# A Minibinder for a DUF2019 Domain-Containing Protein

The site on this DUF2019 domain-containing protein from Eubacteriales is mostly helical and mixes aromatic and aliphatic side chains with charges of both signs. A binder must cover the nonpolar surface while compensating nearby polar groups for the water they lose.

Target sequence: MEQVQRLIEEFITACMRLQESEEAGDYKTTNLQYDKLKKIRANLRTIGKHAFEEIIPLISNENIYVRYNAAFSIIPIEPEKARNTLNEIANSRGIIAFTSKMTLQEWDNGNLKFD

Starting minibinder, 79 residues: DKEKAKEALKEKVEAALEKLFEEYPDFEELLDENADELASLFSKEMKDFKDVLDFEELAAVANQVIMEVLKRRKEELEQ

Structure prediction before any mutation:
């Protein structure tokens, strides 16, 4: 299995665990999963642009937390796709829709820092 | 330093949410139907912490407090 494909599978797994932990109120696990996602993005960047771009297809994943985190991650390289995905999520329900609204607001205000 | 910032943010967010509960007793509807007002409130409260915490860290704290307050208020309304 390619190193890049393994990192993408880890990305998906971390997003699904994030969903479980957030819905269960397990905020230690939630924080750990966000830290994992940061590390996965950093590793993909170190490999190269082509590796980081493998996140892009995840904006169409069946799991909404995978879609959100993929969209957030690709803002610097695919801003139009990221915005469209974040808007779709923001028009849904629950805490992830609220998180997407916060993301869009901070992005529009120029407050998001990109790796 | 980050842990102190997270605790300070939690306190500010909780205080702001409790004020909103005084105006909007049905908080489940606030989250789903009034998300813009909630997002504006959190953007305001997050301002002082942006140099210490990144957005993912800020959002995680905000979401934690929202879910804790929602659970508490839902239990209070059901009695």
């Amino acid at each position: 299995m390619e190193q890049v494909q393994r990192l993408i599978e880890e990305f998906i797994t971390a997003c699904m665990r994030l969903q479980e932990s957030e819905e269960a109120g397990d905020y230690k696990t939630t924080n750990l999963q966000y830290d994992k996602l940061k590390k996965i993005r950093a590793n993909l960047r170190t490999i190269g642009k082509h590796a980081f771009e493998e996140i892009i297809p995840l904006i169409s994943n069946e799991n909404i937390y995978v879609r959100y985190n993929a969209a957030f991650s690709i803002i610097p390289i695919e801003p139009e796709k990221a915005r469209n995905t974040l808007n779709e999520i923001a028009n849904s329900r629950g805490i992830i829709a609220f998180t997407s609204k916060m993301t869009l607001q901070e992005w529009d205000n120029g407050n998001l820092k990109f790796d | 330093d980050k842990e102190k910032a997270k605790e300070a943010l939690k306190e500010k967010v909780e205080a702001a949410l409790e004020k909103l509960f005084e105006e909007y007793p049905d908080f489940e509807e606030l989250l789903d139907e009034n998300a813009d007002e909630l997002a504006s409130l959190f953007s305001k409260e997050m301002k002082d912490f942006k140099d210490v915490l990144d957005f993912e860290e800020l959002a995680a704290v905000a979401n934690q407090v929202i879910m804790e307050v929602l659970k508490r208020r839902k239990e209070e309304l059901e009695q």

Every structure and binding outcome here comes from computation rather than experiment. Each mutant is made from the current lead, the best design so far, and its substitutions carry forward only if it takes the lead.

## F42W/E56Q

The F42W/E56Q mutant is predicted to bind about as strongly as the starting design. Tryptophan covers target F98 and M102 as phenylalanine does. Binder Q56 stays against target Y34 and F72 but gives up the salt bridges to K38 and R41. Either those bridges matter little or other changes offset their loss.

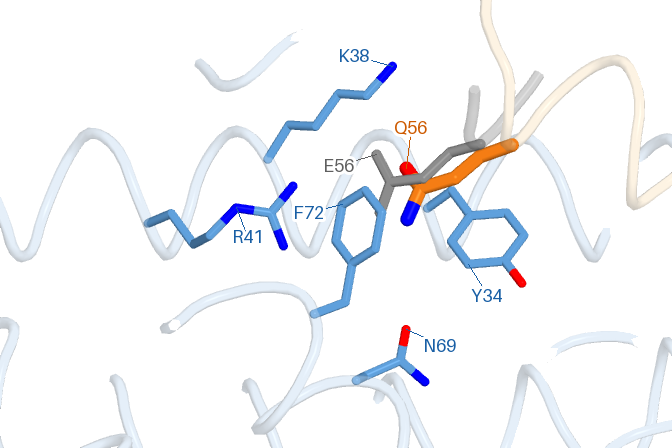
E56Q beside target Y34, K38, R41 and F72, with the old side chain gray, the new one orange and target residues blue. In every panel, a dashed line is a polar contact in that particular model; the text goes by what most predictions agree on, which may be fewer bonds.

## L38I/S40N/I66W

Built from the current lead, L38I/S40N/I66W is predicted to be the weaker binder. Binder I38 still meets target F98, and N40 gains a hydrogen bond to target Q105. However, W66 loses isoleucine's contacts with target I95 and F98. A poorly fitting indole is a plausible cause, though it is not tested alone.

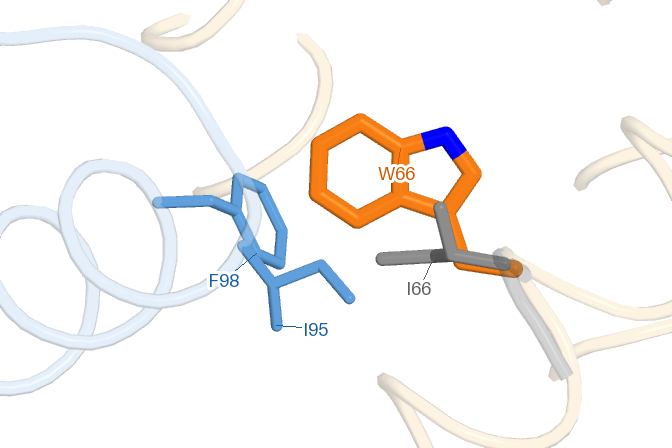
I66W with target I95 and F98.

## K50E/Q64E

With K50E/Q64E, the modelled hold on the target is essentially unchanged. Binder position 50 trades a salt bridge with target E106 for a like-charge approach, while position 64 stays against target Y27. Water may screen the repulsion.

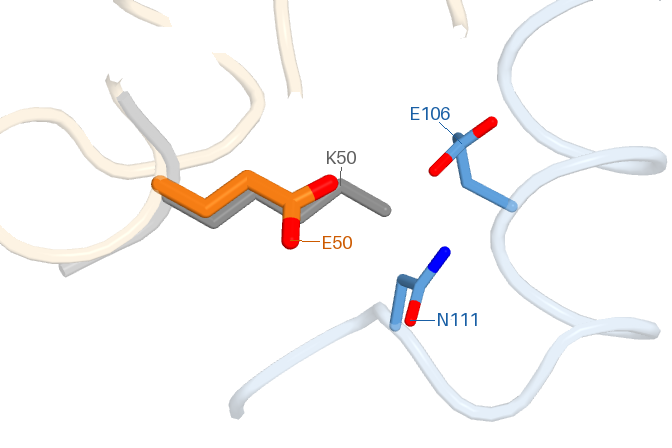
K50E with target E106 and N111.

## A35E

As for A35E, predicted binding stays about where it was. The glutamate adds a salt bridge to target K101, which alanine only rests against. Binder L31 meanwhile leaves target F98, and binder D32 loses its hydrogen bond to the target G94 backbone, perhaps cancelling the gain.

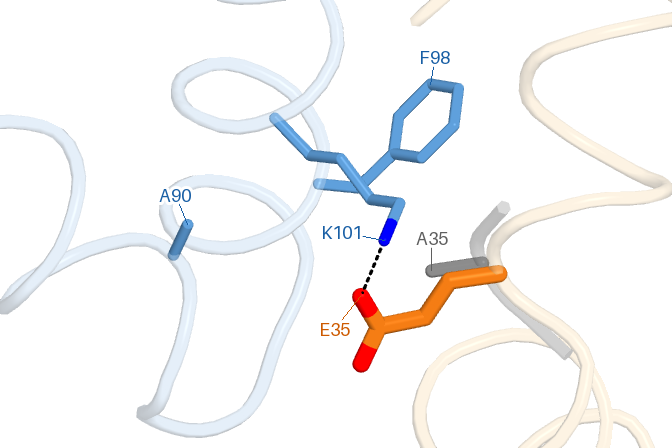
A35E with target A90, F98 and K101.

## D54N/A59E

Given D54N/A59E, the mutant is expected to fall short of the current lead. Neutralizing binder D54 removes its salt bridge to target K38. Binder E59 reaches further than alanine, hydrogen bonding to target Y34 and T99 and lying against M102. These gains may not repay the lost bridge and the cost of desolvating a carboxylate.

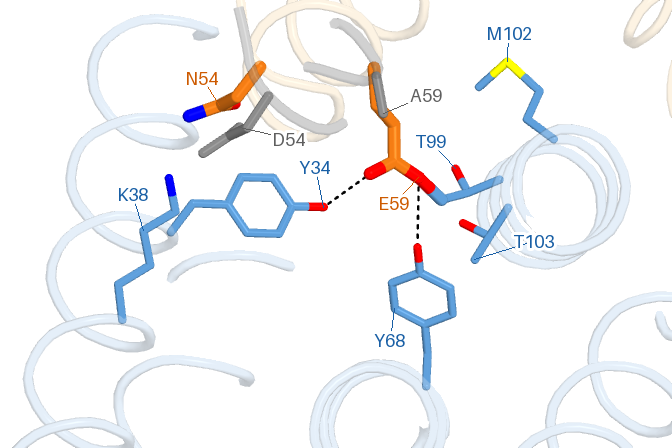
D54N/A59E with target Y34, K38, T99 and M102.

## D54T/A59G

The D54T/A59G mutant is predicted to bind less strongly than the current lead. Target K38 loses its salt bridges to binder positions 54 and 56. Glycine gives up alanine's slight contact with target T99 and M102 and may destabilize helix 3. This mutant and the previous one both lack D54 and fare worse, but both also alter A59, so the causes cannot be separated.

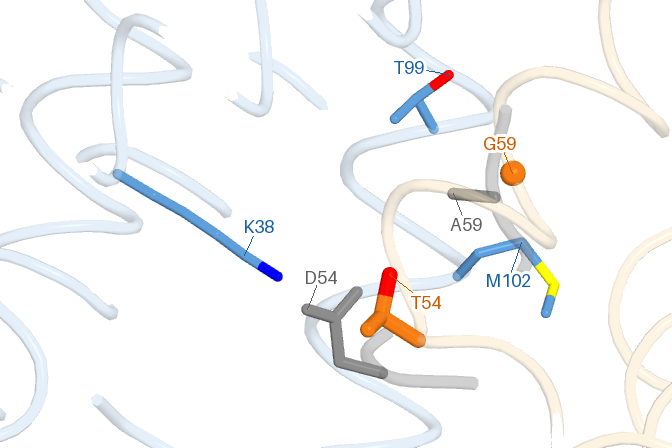
D54T/A59G with target K38, T99 and M102.

## A39I

Set against the current lead, A39I is predicted to be the stronger binder. Alanine offers a backbone hydrogen bond to target Q105, whereas isoleucine fits against target F98, K101 and Q105. Binder S43 also gains a hydrogen bond to Q105. The larger branched side chain likely buries more nonpolar surface. This mutant becomes the current lead.

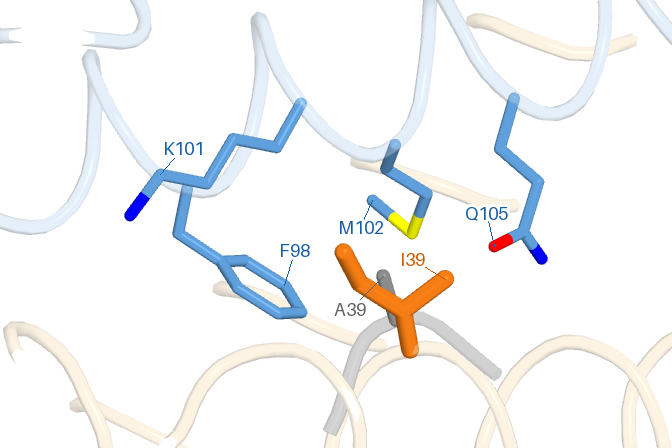
A39I with target F98, K101, M102 and Q105.

## L38A

With L38A, the computed hold on the target hardly changes. Alanine still reaches target F98. Binder A35 and I39 gain contacts with target F98 and M102, respectively, while a few others lapse, suggesting that neighbors compensate for the smaller side chain.

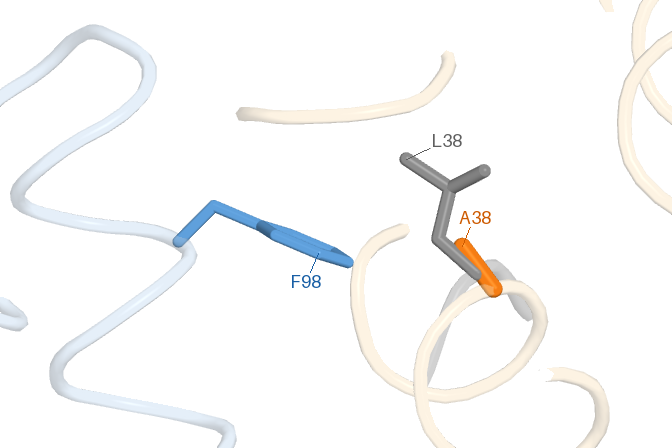
L38A with target F98.

## L41D/M67K

For L41D/M67K, predicted binding remains about level. Binder position 41 makes no lasting target contact in either form. Binder K67 loses methionine's contact with target E23 but keeps the one with I95, presumably through its methylene groups.

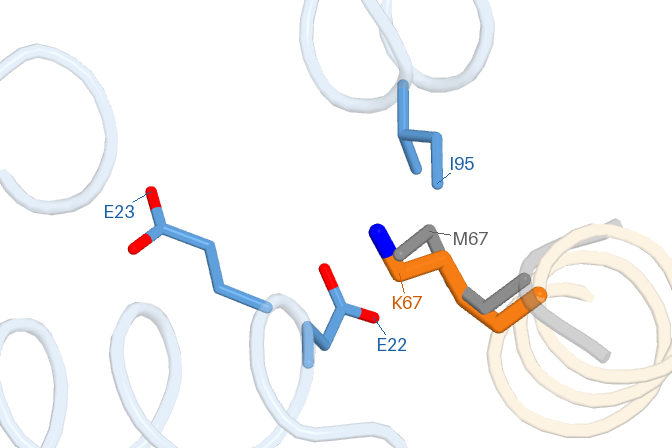
M67K with target E22, E23 and I95.

## L58R/A60S

Given L58R/A60S, the mutant is expected to surpass the current lead. Where leucine makes no steady contact, binder R58 forms a salt bridge with target E106 and a hydrogen bond to the N111 backbone. Binder K50 exchanges its own E106 bridge for a hydrogen bond to N111. Binder S60 stays against target Y34 and adds a hydrogen bond to target N31. Either substitution could supply the gain, and both carry forward.

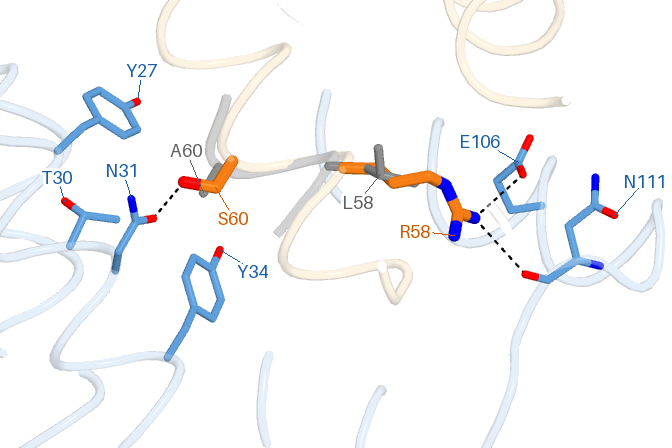
L58R/A60S with target N31, Y34, E106 and N111.

## K50R/D51K/Q64E

The K50R/D51K/Q64E mutant is predicted to bind more strongly than the current lead. Binder R50 lies against target N111 and joins R58 in pairing with target E106. Binder position 51 still lacks a steady contact, and position 64 remains on target Y27. The added bridge is the most visible explanation, although longer-range electrostatics may contribute. All three substitutions carry forward.

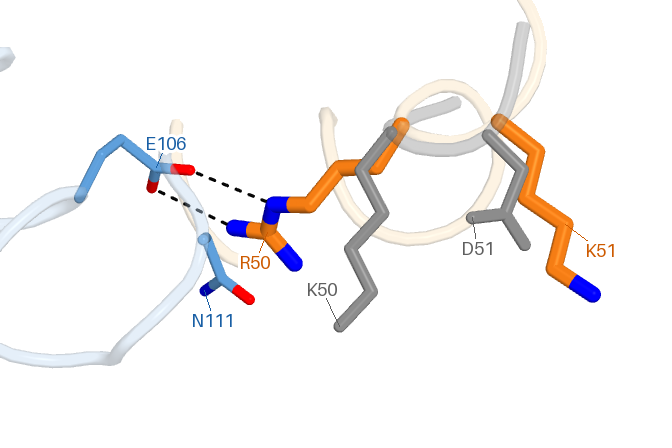
K50R/D51K with target E106 and N111.

## E29S/S43E

Made from the current lead, E29S/S43E is predicted to be neither stronger nor weaker. Binder position 29 stays off the interface, and position 43 only grazes the target near Q105 and N109 in either form, so little seems to be at stake.

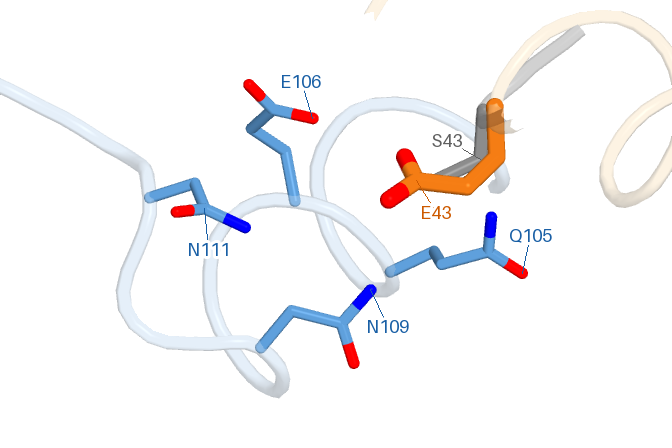
S43E with target Q105, E106, N109 and N111.

## D32E/A35G/M67D

With D32E/A35G/M67D, the modelled hold loosens. Despite keeping its charge, binder E32 loses aspartate's salt bridge to target R93 and hydrogen bond to the G94 backbone. Binder G35 no longer meets target F98 or K101, and binder D67 retains target Y27 but loses I95. Any of these losses could contribute.

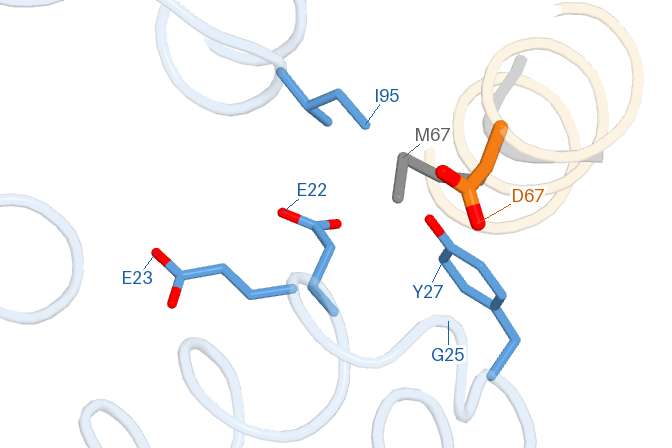
M67D with target E22, E23, Y27 and I95.

## D32E/F42G/E64N

When it comes to D32E/F42G/E64N, predicted binding gets far worse. The mutant cannot be placed reliably on the target, so its contacts are unknown. In the current lead, binder D32 engages target R93 and G94, F42 covers target F98, and E64 meets target Y27. Replacing an aromatic ring with glycine may both leave a cavity and weaken helix 2, though the other substitutions could share the blame.

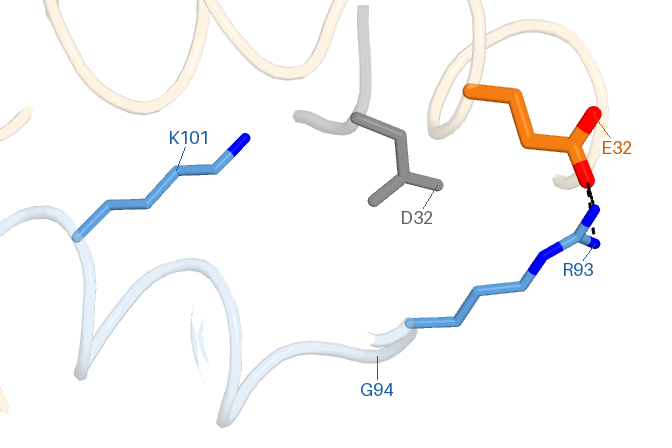
D32E with target R93, G94 and K101.

## F42R/D54E/E57L

Given F42R/D54E/E57L, the mutant is expected to fall far short of the current lead. Again, no dependable binding geometry emerges. Arginine puts a charge where binder F42 meets target F98. The other substitutions alter binder D54, which pairs with target K38, and E57, which only brushes it. Both severe setbacks remove the aromatic ring at position 42, which suggests its importance without proving it.

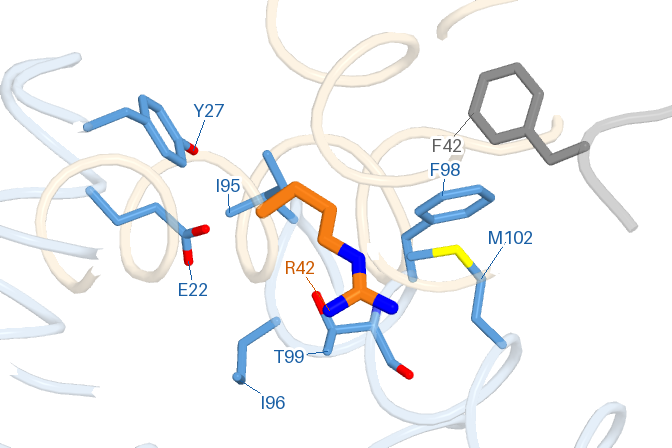
F42R, laid onto the earlier design's pose, with target I95, F98, T99 and M102.

## I39T/S40G/R58K

The I39T/S40G/R58K mutant is predicted to bind less strongly than the current lead. Binder T39 retains target F98 and K101, adds M102 and hydrogen bonds to Q105, while position 40 stays marginal. Binder K58 fails to keep arginine's salt bridge to target E106, and binder R50 also loses E106 and N111. Losing both bridges is a likely cause, although a more polar residue at 39 and a helical glycine may add to the cost.

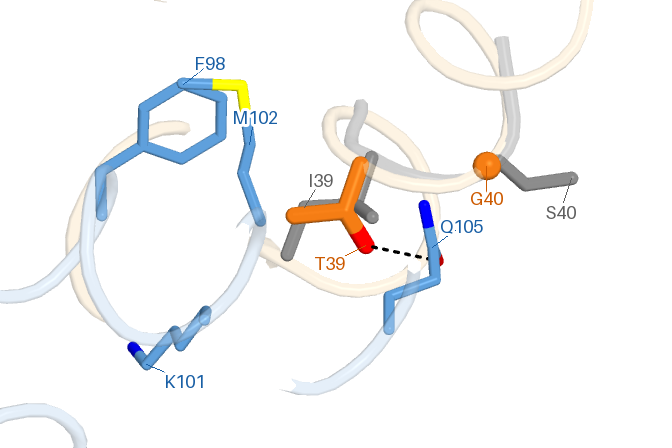
I39T/S40G with target F98, K101, M102 and Q105.

## The final design and what the target favors

The best design carries A39I/K50R/D51K/L58R/A60S/Q64E. It is predicted to bind far better than the start, and its interface is modelled with confidence.

Final sequence: DKEKAKEALKEKVEAALEKLFEEYPDFEELLDENADELISLFSKEMKDFRKVLDFEERASVANEVIMEVLKRRKEELEQ

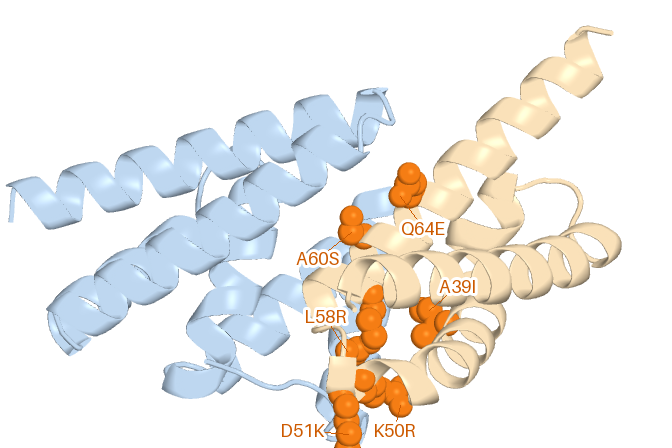
The final complex, with the target pale blue, the binder pale orange and side chains that differ from the start as orange spheres.

The predictions favor nonpolar cover for target F98 from binder helix 2, with an aromatic residue at 42 and isoleucine at 39, the only gain traced to a single substitution. On helix 3, binder F55 meets target F72, M102 and L112, and binder N63 hydrogen bonds to target E22 and T99, though neither is varied. Binder I66 covers target I95 and F98.

Around this core, the favored design pairs arginines at 50 and 58 with target E106, serine at 60 with target N31, and aspartates at 32 and 54 with target R93 and K38, respectively. Side-chain shape appears to matter alongside charge, since mutants containing D32E or R58K fare worse.

Binder positions 29, 41 and 43 tolerate the substitutions tried, and 38 accepts alanine. On the evidence of combined substitutions, the predictions disfavor removing the ring at 42, placing tryptophan at 66, neutralizing 54, and introducing glycine into the contacting helices.